Researcher: A tryptophan on a target strand lies among the residues of this site. The target is a condensation domain-containing protein from Streptomyces, possibly just one domain of it, and the design is an 84-residue minibinder.

Target: MADPRGGDHQAQARYFAPLAVLDGEVLTGRQEELAQAVLEAVLLAGLRPYNAEAAADGEETGVGLTPSPGNNSALRVVWQQDAAATAHLPTDLCHAQQAAMHQALRTILAAHRFWIEDGPLGEAPLVLGRTRPGP

Starting design: SLSEKEILKLFKEASTFEGSNITLIISKDGTATLIFGNEIKEFQITKAKQKKENEFQLFLENDKKRRVTAVLFIGKKALLKGSN

Structure prediction before any mutation:
Amino acid sequence: MADPRGGDHQAQARYFAPLAVLDGEVLTGRQEELAQAVLEAVLLAGLRPYNAEAAADGEETGVGLTPSPGNNSALRVVWQQDAAATAHLPTDLCHAQQAAMHQALRTILAAHRFWIEDGPLGEAPLVLGRTRPGP
Amino acid sequence: SLSEKEILKLFKEASTFEGSNITLIISKDGTATLIFGNEIKEFQITKAKQKKENEFQLFLENDKKRRVTAVLFIGKKALLKGSN
């Protein structure tokens, strides 16, 4: 697969896009395009995409994606935590960790010019689209 | 750089902005119609900041207190028209 050292984050984003989708959900073409852009930003920020194939062993944490219900273009960006590790933590700690990561993701994605709809505290950010680069 | 009042006046001159899979239409009354996928939602522009010479950040809020942060590019020609 792509060499992770260089400016090949676009190729990594394409590789991880189908793997980062949660719960066997299916993305539309518009959602898949947005997913690749989101994961490229995530990788550039040094965060790992969720990998559903690795998660089958219960040891995977990373940035997951889920389609927005009833919308064919928007995505919710979720910090997915390792189920095995979280089984041994207090519930309030797991929630606090996830909420903190969701705030970080909101900040990172906004800096990358994504349009984000705010939600309740700790909720996974809803990404609506992205500003095209200027000339 | 432009003040917030000058930025809001510029955007209230009815403009259309397109991004990847998203369209924003700003009416003269400050209503912002956001089109994304199969949804159309209306917001009001509540705040604006100039990030760089041609780059602006808009804050949108609707009647259900949902908020959207958008980043837009505007060319120098449009800025000069809005400043007159």

Modeller: Every structure and outcome here is computed, reflecting predicted interface quality with no experiment behind it. Each step is compared with the working design, the best one so far.

Researcher: What comes of changing the binder's I to G at position 22, K to R at 52, A to S at 70 and V to A at 71?

Modeller: A large predicted loss, with no reliable placement on the target. In the starting binder, I22 and A70 lie against target W115, while V71 and K52 are near target R113. Stripping nonpolar surface from around the tryptophan may be the cost, though no single swap can be blamed.

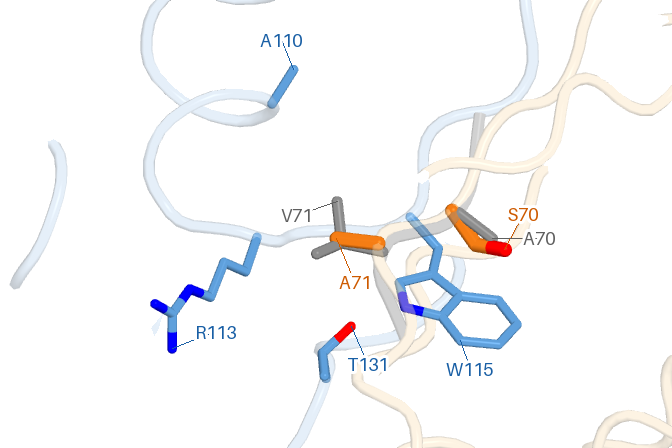
V to A at 71 and A to S at 70, overlaid on the earlier pose near target R113 and W115, with old side chains gray, new ones orange and target residues blue. Dashes in these pictures mark polar contacts in a single prediction; the text counts only contacts that most of the models share.

Researcher: And F to L at position 11 with N to D at 38?

Modeller: The predicted effect is negative, and the binding geometry becomes uncertain. Binder F11 has no steady target contact, but loop residue N38 hydrogen bonds to the backbone of target G70 and N72. Aspartate lacks the amide's hydrogen bond donor, which could matter, as could a fold change from the leucine.

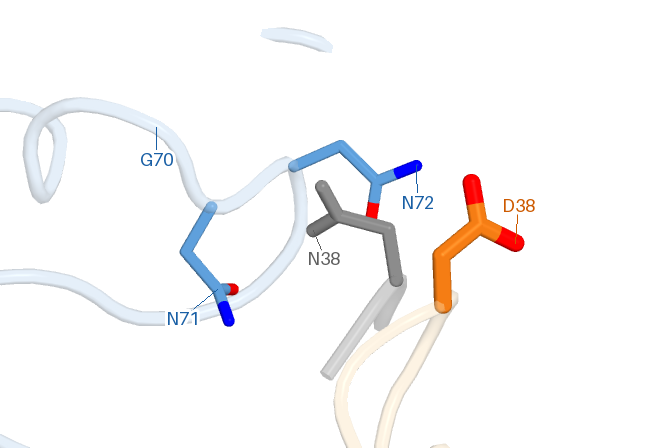
N to D at 38, overlaid by target G70, N71 and N72.

Researcher: How about S to K at position 20, N to K at 21, I to G at 22 and F to Q at 36?

Modeller: The predicted loss is large, and no dependable complex emerges. Binder I22 and F36 together cover target W115, L128 and A74, while S20 and N21 meet target R130 and R30. The swaps plausibly combine lost hydrophobic cover with repulsion between lysines and arginines.

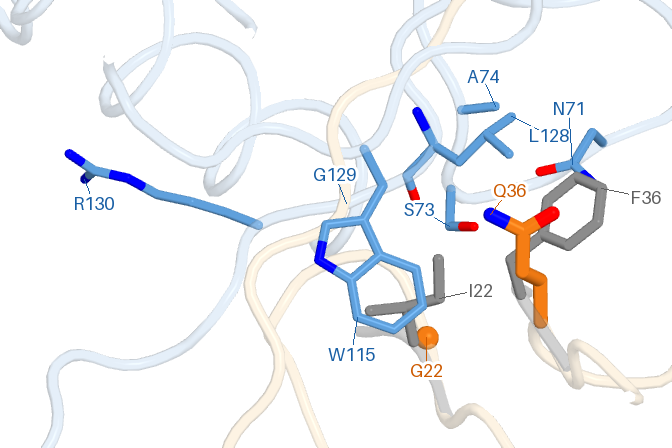
F to Q at 36 and I to G at 22, overlaid by target A74, W115 and L128.

Researcher: What does K to L at position 51 do?

Modeller: It gives a predicted gain and enters the working design. Neither side chain at this strand position steadily touches the target. Salt bridges appear elsewhere, from binder K41 to target E117 and binder R66 to target E123, so the benefit seems indirect.

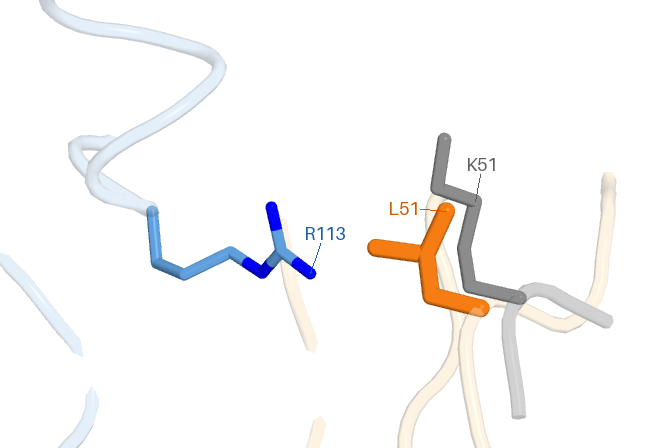
K to L at 51, with target R113.

Researcher: Then F to I at position 43 and R to H at 66?

Modeller: The predicted effect is strongly negative, leaving the binder's placement unresolved. Binder F43 only grazes target E117, whereas R66 forms salt bridges with target E117 and E123. Shorter, mostly neutral histidine probably cannot replace those, although the swaps are not separated.

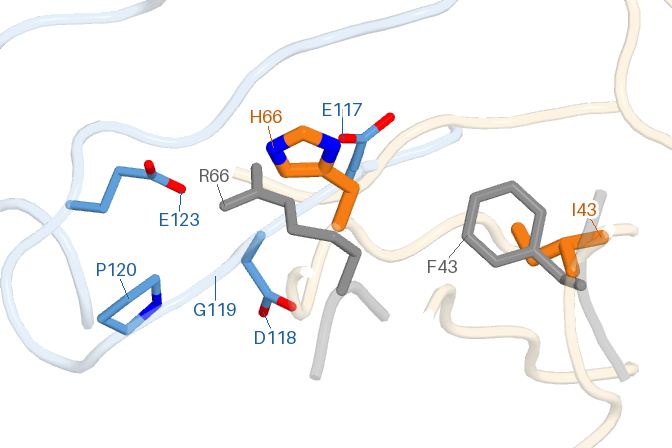
R to H at 66 and F to I at 43, overlaid by target E117 and E123.

Researcher: What about T to V at position 69?

Modeller: A large predicted loss, without a trustworthy pose. Binder T69 pairs with target I116 through backbone atoms, which valine also has, so that contact does not explain the result. The threonine hydroxyl may have some other structural role.

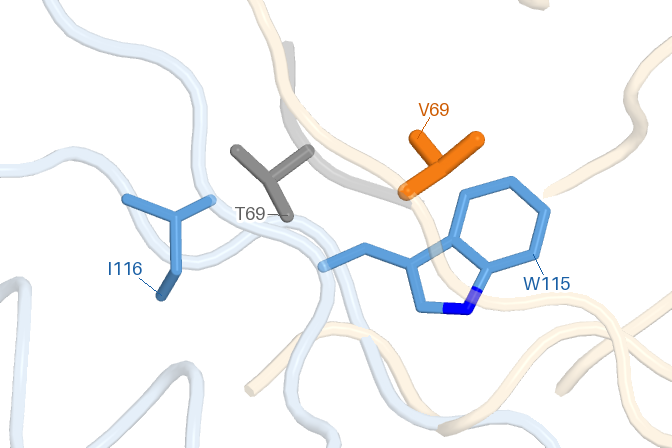
T to V at 69, overlaid by target W115 and I116.

Researcher: And F to D at position 36 with A to S at 70?

Modeller: This pair brings a large predicted loss and no settled interface. Binder F36 rests against target N71, A74 and L128, and binder A70 against target W115. Both swaps introduce polar groups where burial is likely to be costly, especially for a charged aspartate.

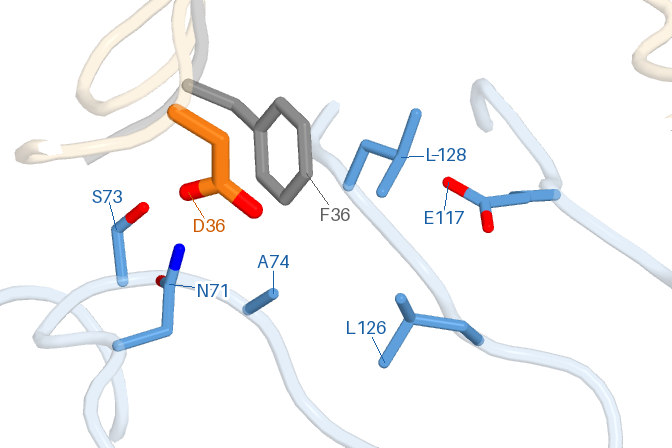
F to D at 36, overlaid by target N71, A74 and L128.

Researcher: Take E to D at position 18, R to M at 66, A to S at 70 and F to Y at 73.

Modeller: The predicted effect is strongly negative, and the new contacts cannot be trusted. Methionine cannot keep binder R66's salt bridges, and hydroxyls are added where binder A70 meets target W115 and binder F73 meets target P133. Binder E18 has no steady contact here. Any of these swaps might contribute.

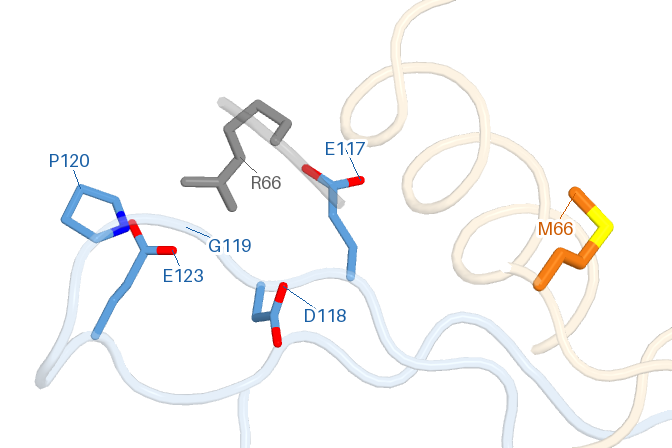
R to M at 66, overlaid by target E117 and E123.

Researcher: How does V to W at position 68 fare?

Modeller: It produces a large predicted loss, with no convincing arrangement of the two proteins. Binder V68 fits against target E117 and L128, between two residues that pair with the target's backbone. A bulky indole may push those strands apart.

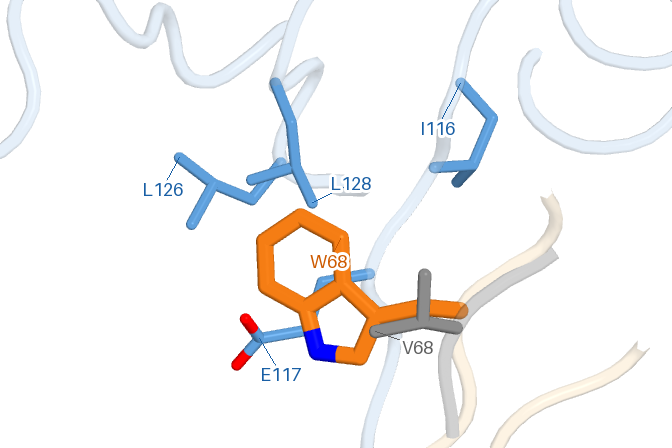
V to W at 68, overlaid by target E117 and L128.

Researcher: And E to D at position 55?

Modeller: The predicted loss is large, and the binder has no reliable position. Its strand residue E55 forms a salt bridge with target R113. Aspartate keeps the charge but is one methylene shorter, suggesting that reach matters.

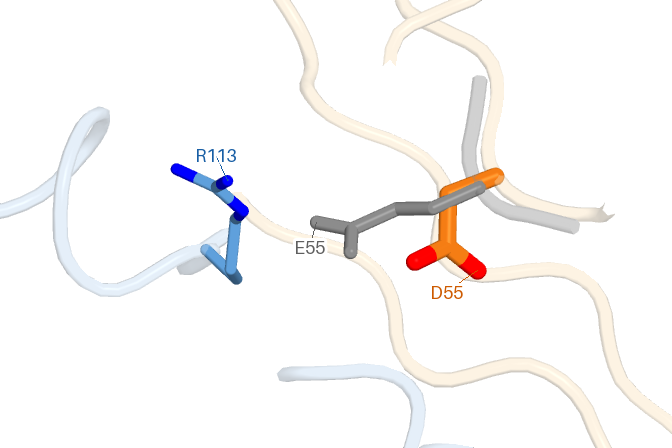
E to D at 55, overlaid by target R113.

Researcher: What of F to R at position 36, N to D at 38, K to E at 41 and T to V at 69?

Modeller: A large predicted loss, with the complex left uncertain. The swaps alter two binder residues facing the target loop around N71 and reverse the charge that pairs with target E117. The valine at binder position 69 is already very costly alone, so the others' share is unknown.

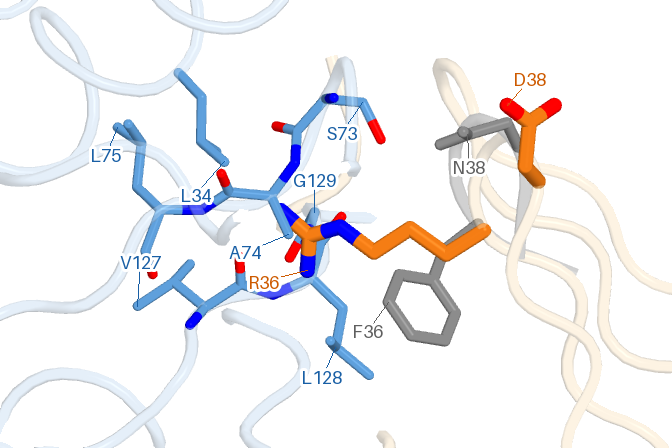
F to R at 36 and N to D at 38, overlaid by target S73, A74 and L128.

Researcher: What happens with I to V at position 22?

Modeller: The predicted effect is positive, and the working design takes the valine. It keeps isoleucine's contacts with target W115 and L128 and adds target G129, while binder F73 now reaches target G134. A branched side chain one carbon smaller may let the surfaces sit closer.

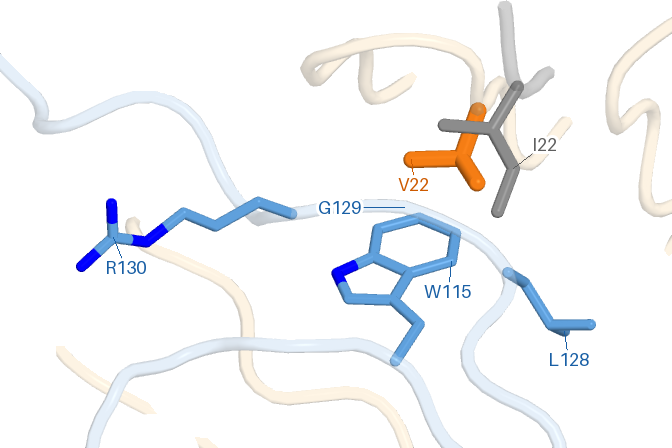
I to V at 22, with target W115, L128 and G129.

Researcher: And G to R at position 37?

Modeller: That is a predicted loss. The binder's loop glycine hydrogen bonds through its backbone to target S73. Arginine also bonds to that serine, but brings positive charge near target R30, and bonds from binder F36 and N38 to target N71 and G70 disappear. Repulsion and loop distortion are both plausible.

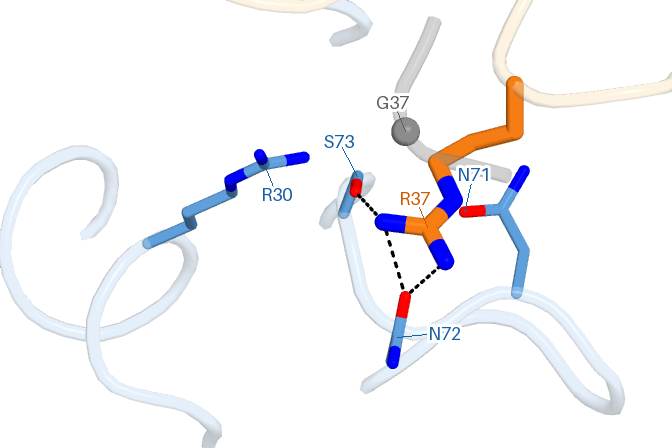
G to R at 37, with target R30 and S73.

Researcher: How about V to L at position 22 with G to F at 37?

Modeller: The predicted effect is strongly negative, with no credible docking. Leucine changes the shape presented to target W115, L128 and G129, and phenylalanine adds a ring beside target S73. Either could crowd the interface.

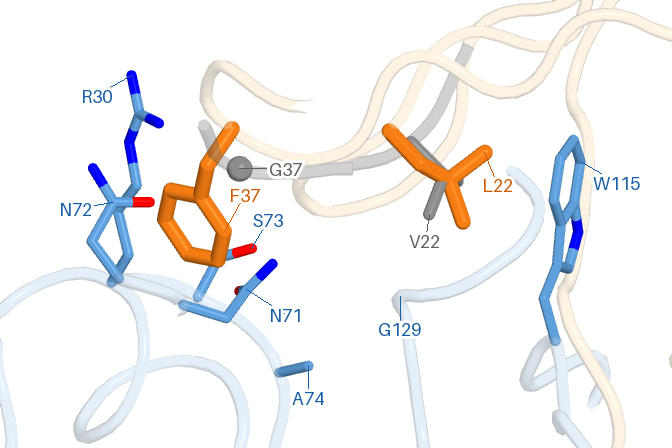
G to F at 37 and V to L at 22, overlaid by target S73, W115 and G129.

Researcher: Then K to E at position 5 and S to E at 20?

Modeller: A predicted gain, so both carry forward. Binder position 5, in a helix, makes no steady target contact either way. Binder E20 keeps serine's backbone bond to target R130 and now also lies against that arginine, whose charge should suit it. Binder G19 gains a bond to target R132, although some contacts go, including binder V71's bond to target W115. Neither swap can claim the gain alone.

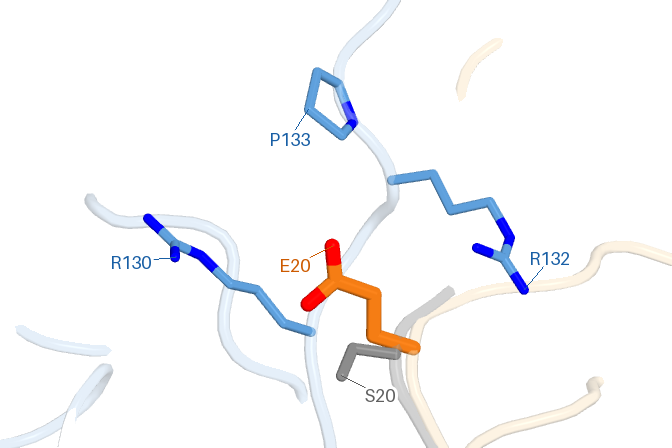
S to E at 20, with target R130 and R132.

Researcher: What follows from N to H at position 38 and V to N at 71?

Modeller: A large predicted loss. Histidine loses the asparagine's bonds to target G70 and N72, and binder F36, G37 and E39 also shed contacts with that loop. The binder's new N71 still meets target R113 and T131 and adds a backbone bond to target W115. That points toward position 38, without isolating it.

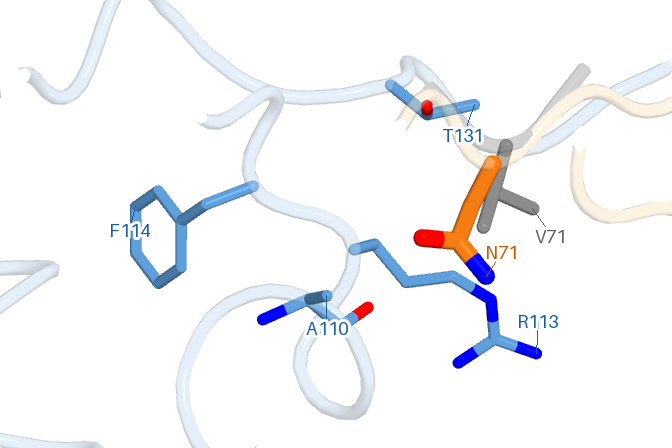
V to N at 71, with target R113 and T131.

Researcher: Consider A to V at position 14, T to I at 16, K to R at 41 and L to V at 72.

Modeller: Their predicted effect is positive, and all join the working design. Binder positions 14 and 16 have no steady target contact, R41 keeps the salt bridge to target E117, and V72 stays against target W115. Binder V71 regains its backbone bond to that tryptophan. Valine and isoleucine favor strands and may steady the fold, but the contacts single out no cause.

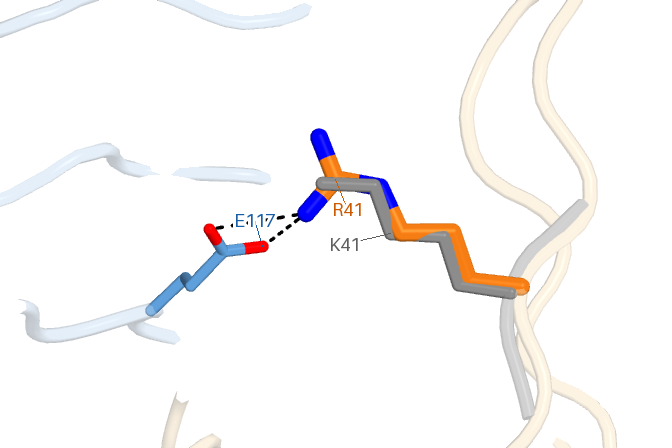
K to R at 41, with target E117.

Researcher: And Q to E at position 57?

Modeller: The result is a predicted loss. Binder Q57 just brushes target A110, and glutamate makes no lasting contact. Binder V71's bond to target W115 goes, and binder K52 no longer sits close to target R113. The sheet may shift, though these contacts explain little.

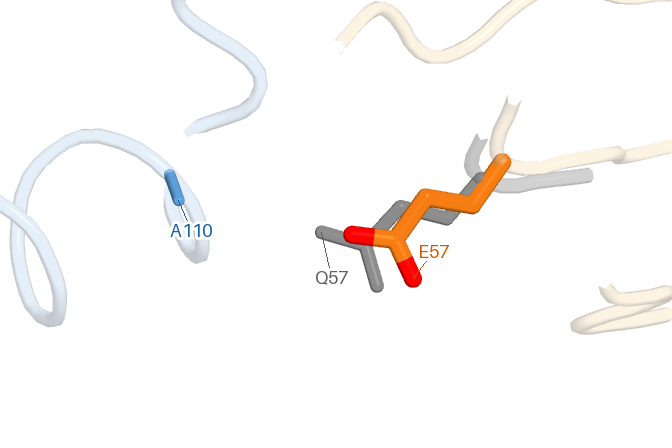
Q to E at 57, with target A110.

Researcher: What about V to W at position 22, F to H at 36, G to Y at 37 and N to Q at 38?

Modeller: Together they give a large predicted loss. Binder W22 still touches target W115 but trades target L128 and G129 for T131. Binder H36 and Y37 bond to target N71 and N72, while Q38 loses hold of that loop. Binder E20 and E39 lose their bonds to target R130 and N71. The added bulk seems to rearrange the interface, and a new salt bridge from binder R67 to target D118 does not compensate.

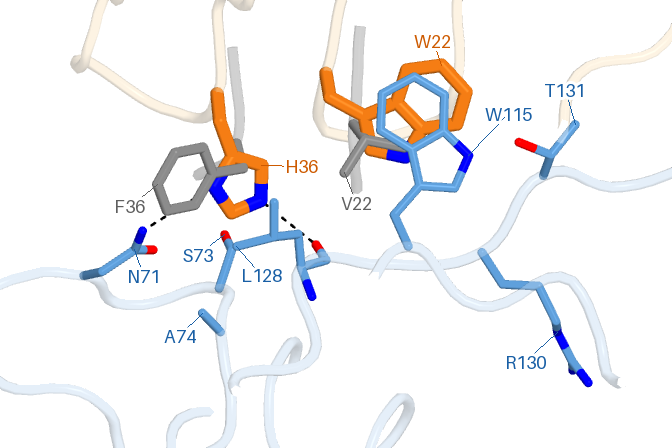
F to H at 36 and V to W at 22, with target N71, W115, L128 and T131.

Researcher: Which design comes out best overall?

Modeller: The working design carrying E5, V14, I16, E20, V22, R41, L51 and V72. It shows a large predicted gain over the start and a confidently modelled interface, in which binder E20 also forms a salt bridge with target R130.

Final design: SLSEEEILKLFKEVSIFEGENVTLIISKDGTATLIFGNEIREFQITKAKQLKENEFQLFLENDKKRRVTAVVFIGKKALLKGSN

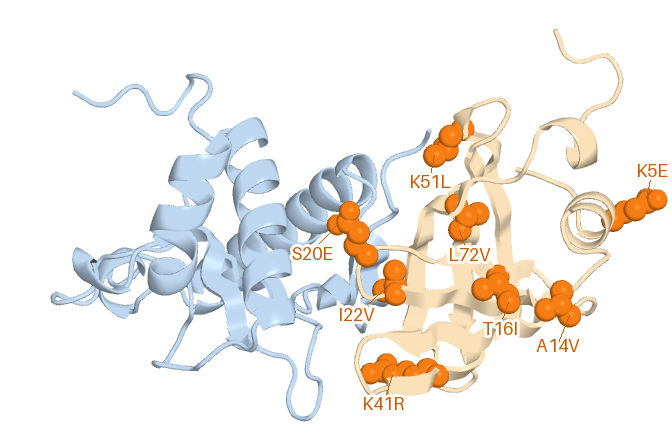
The whole final complex, with the target pale blue, the binder pale orange and side chains that differ from the start as orange spheres.

Researcher: So what does this target want from a binder?

Modeller: The predictions favor closely fitted nonpolar cover over target W115 and L128, from binder V22, L24, L34, F36, V68, A70 and V72. Beside it, binder R67 and T69 pair with the backbone of target D118 and I116, and binder G37, N38 and E39 hydrogen bond to the target loop from G70 to S73. Complementary charges surround these: binder E20 and E55 face target R130 and R113, while binder R41 and R66 face the acidic patch of target E117 and E123.

In the binder, single swaps argue against tryptophan at 68, arginine at 37, a shorter acid at 55, glutamate at 57 and valine at 69. Less directly, combined swaps suggest keeping F36, N38, R66 and A70, and avoiding glycine, leucine or tryptophan at 22, where the predictions prefer valine.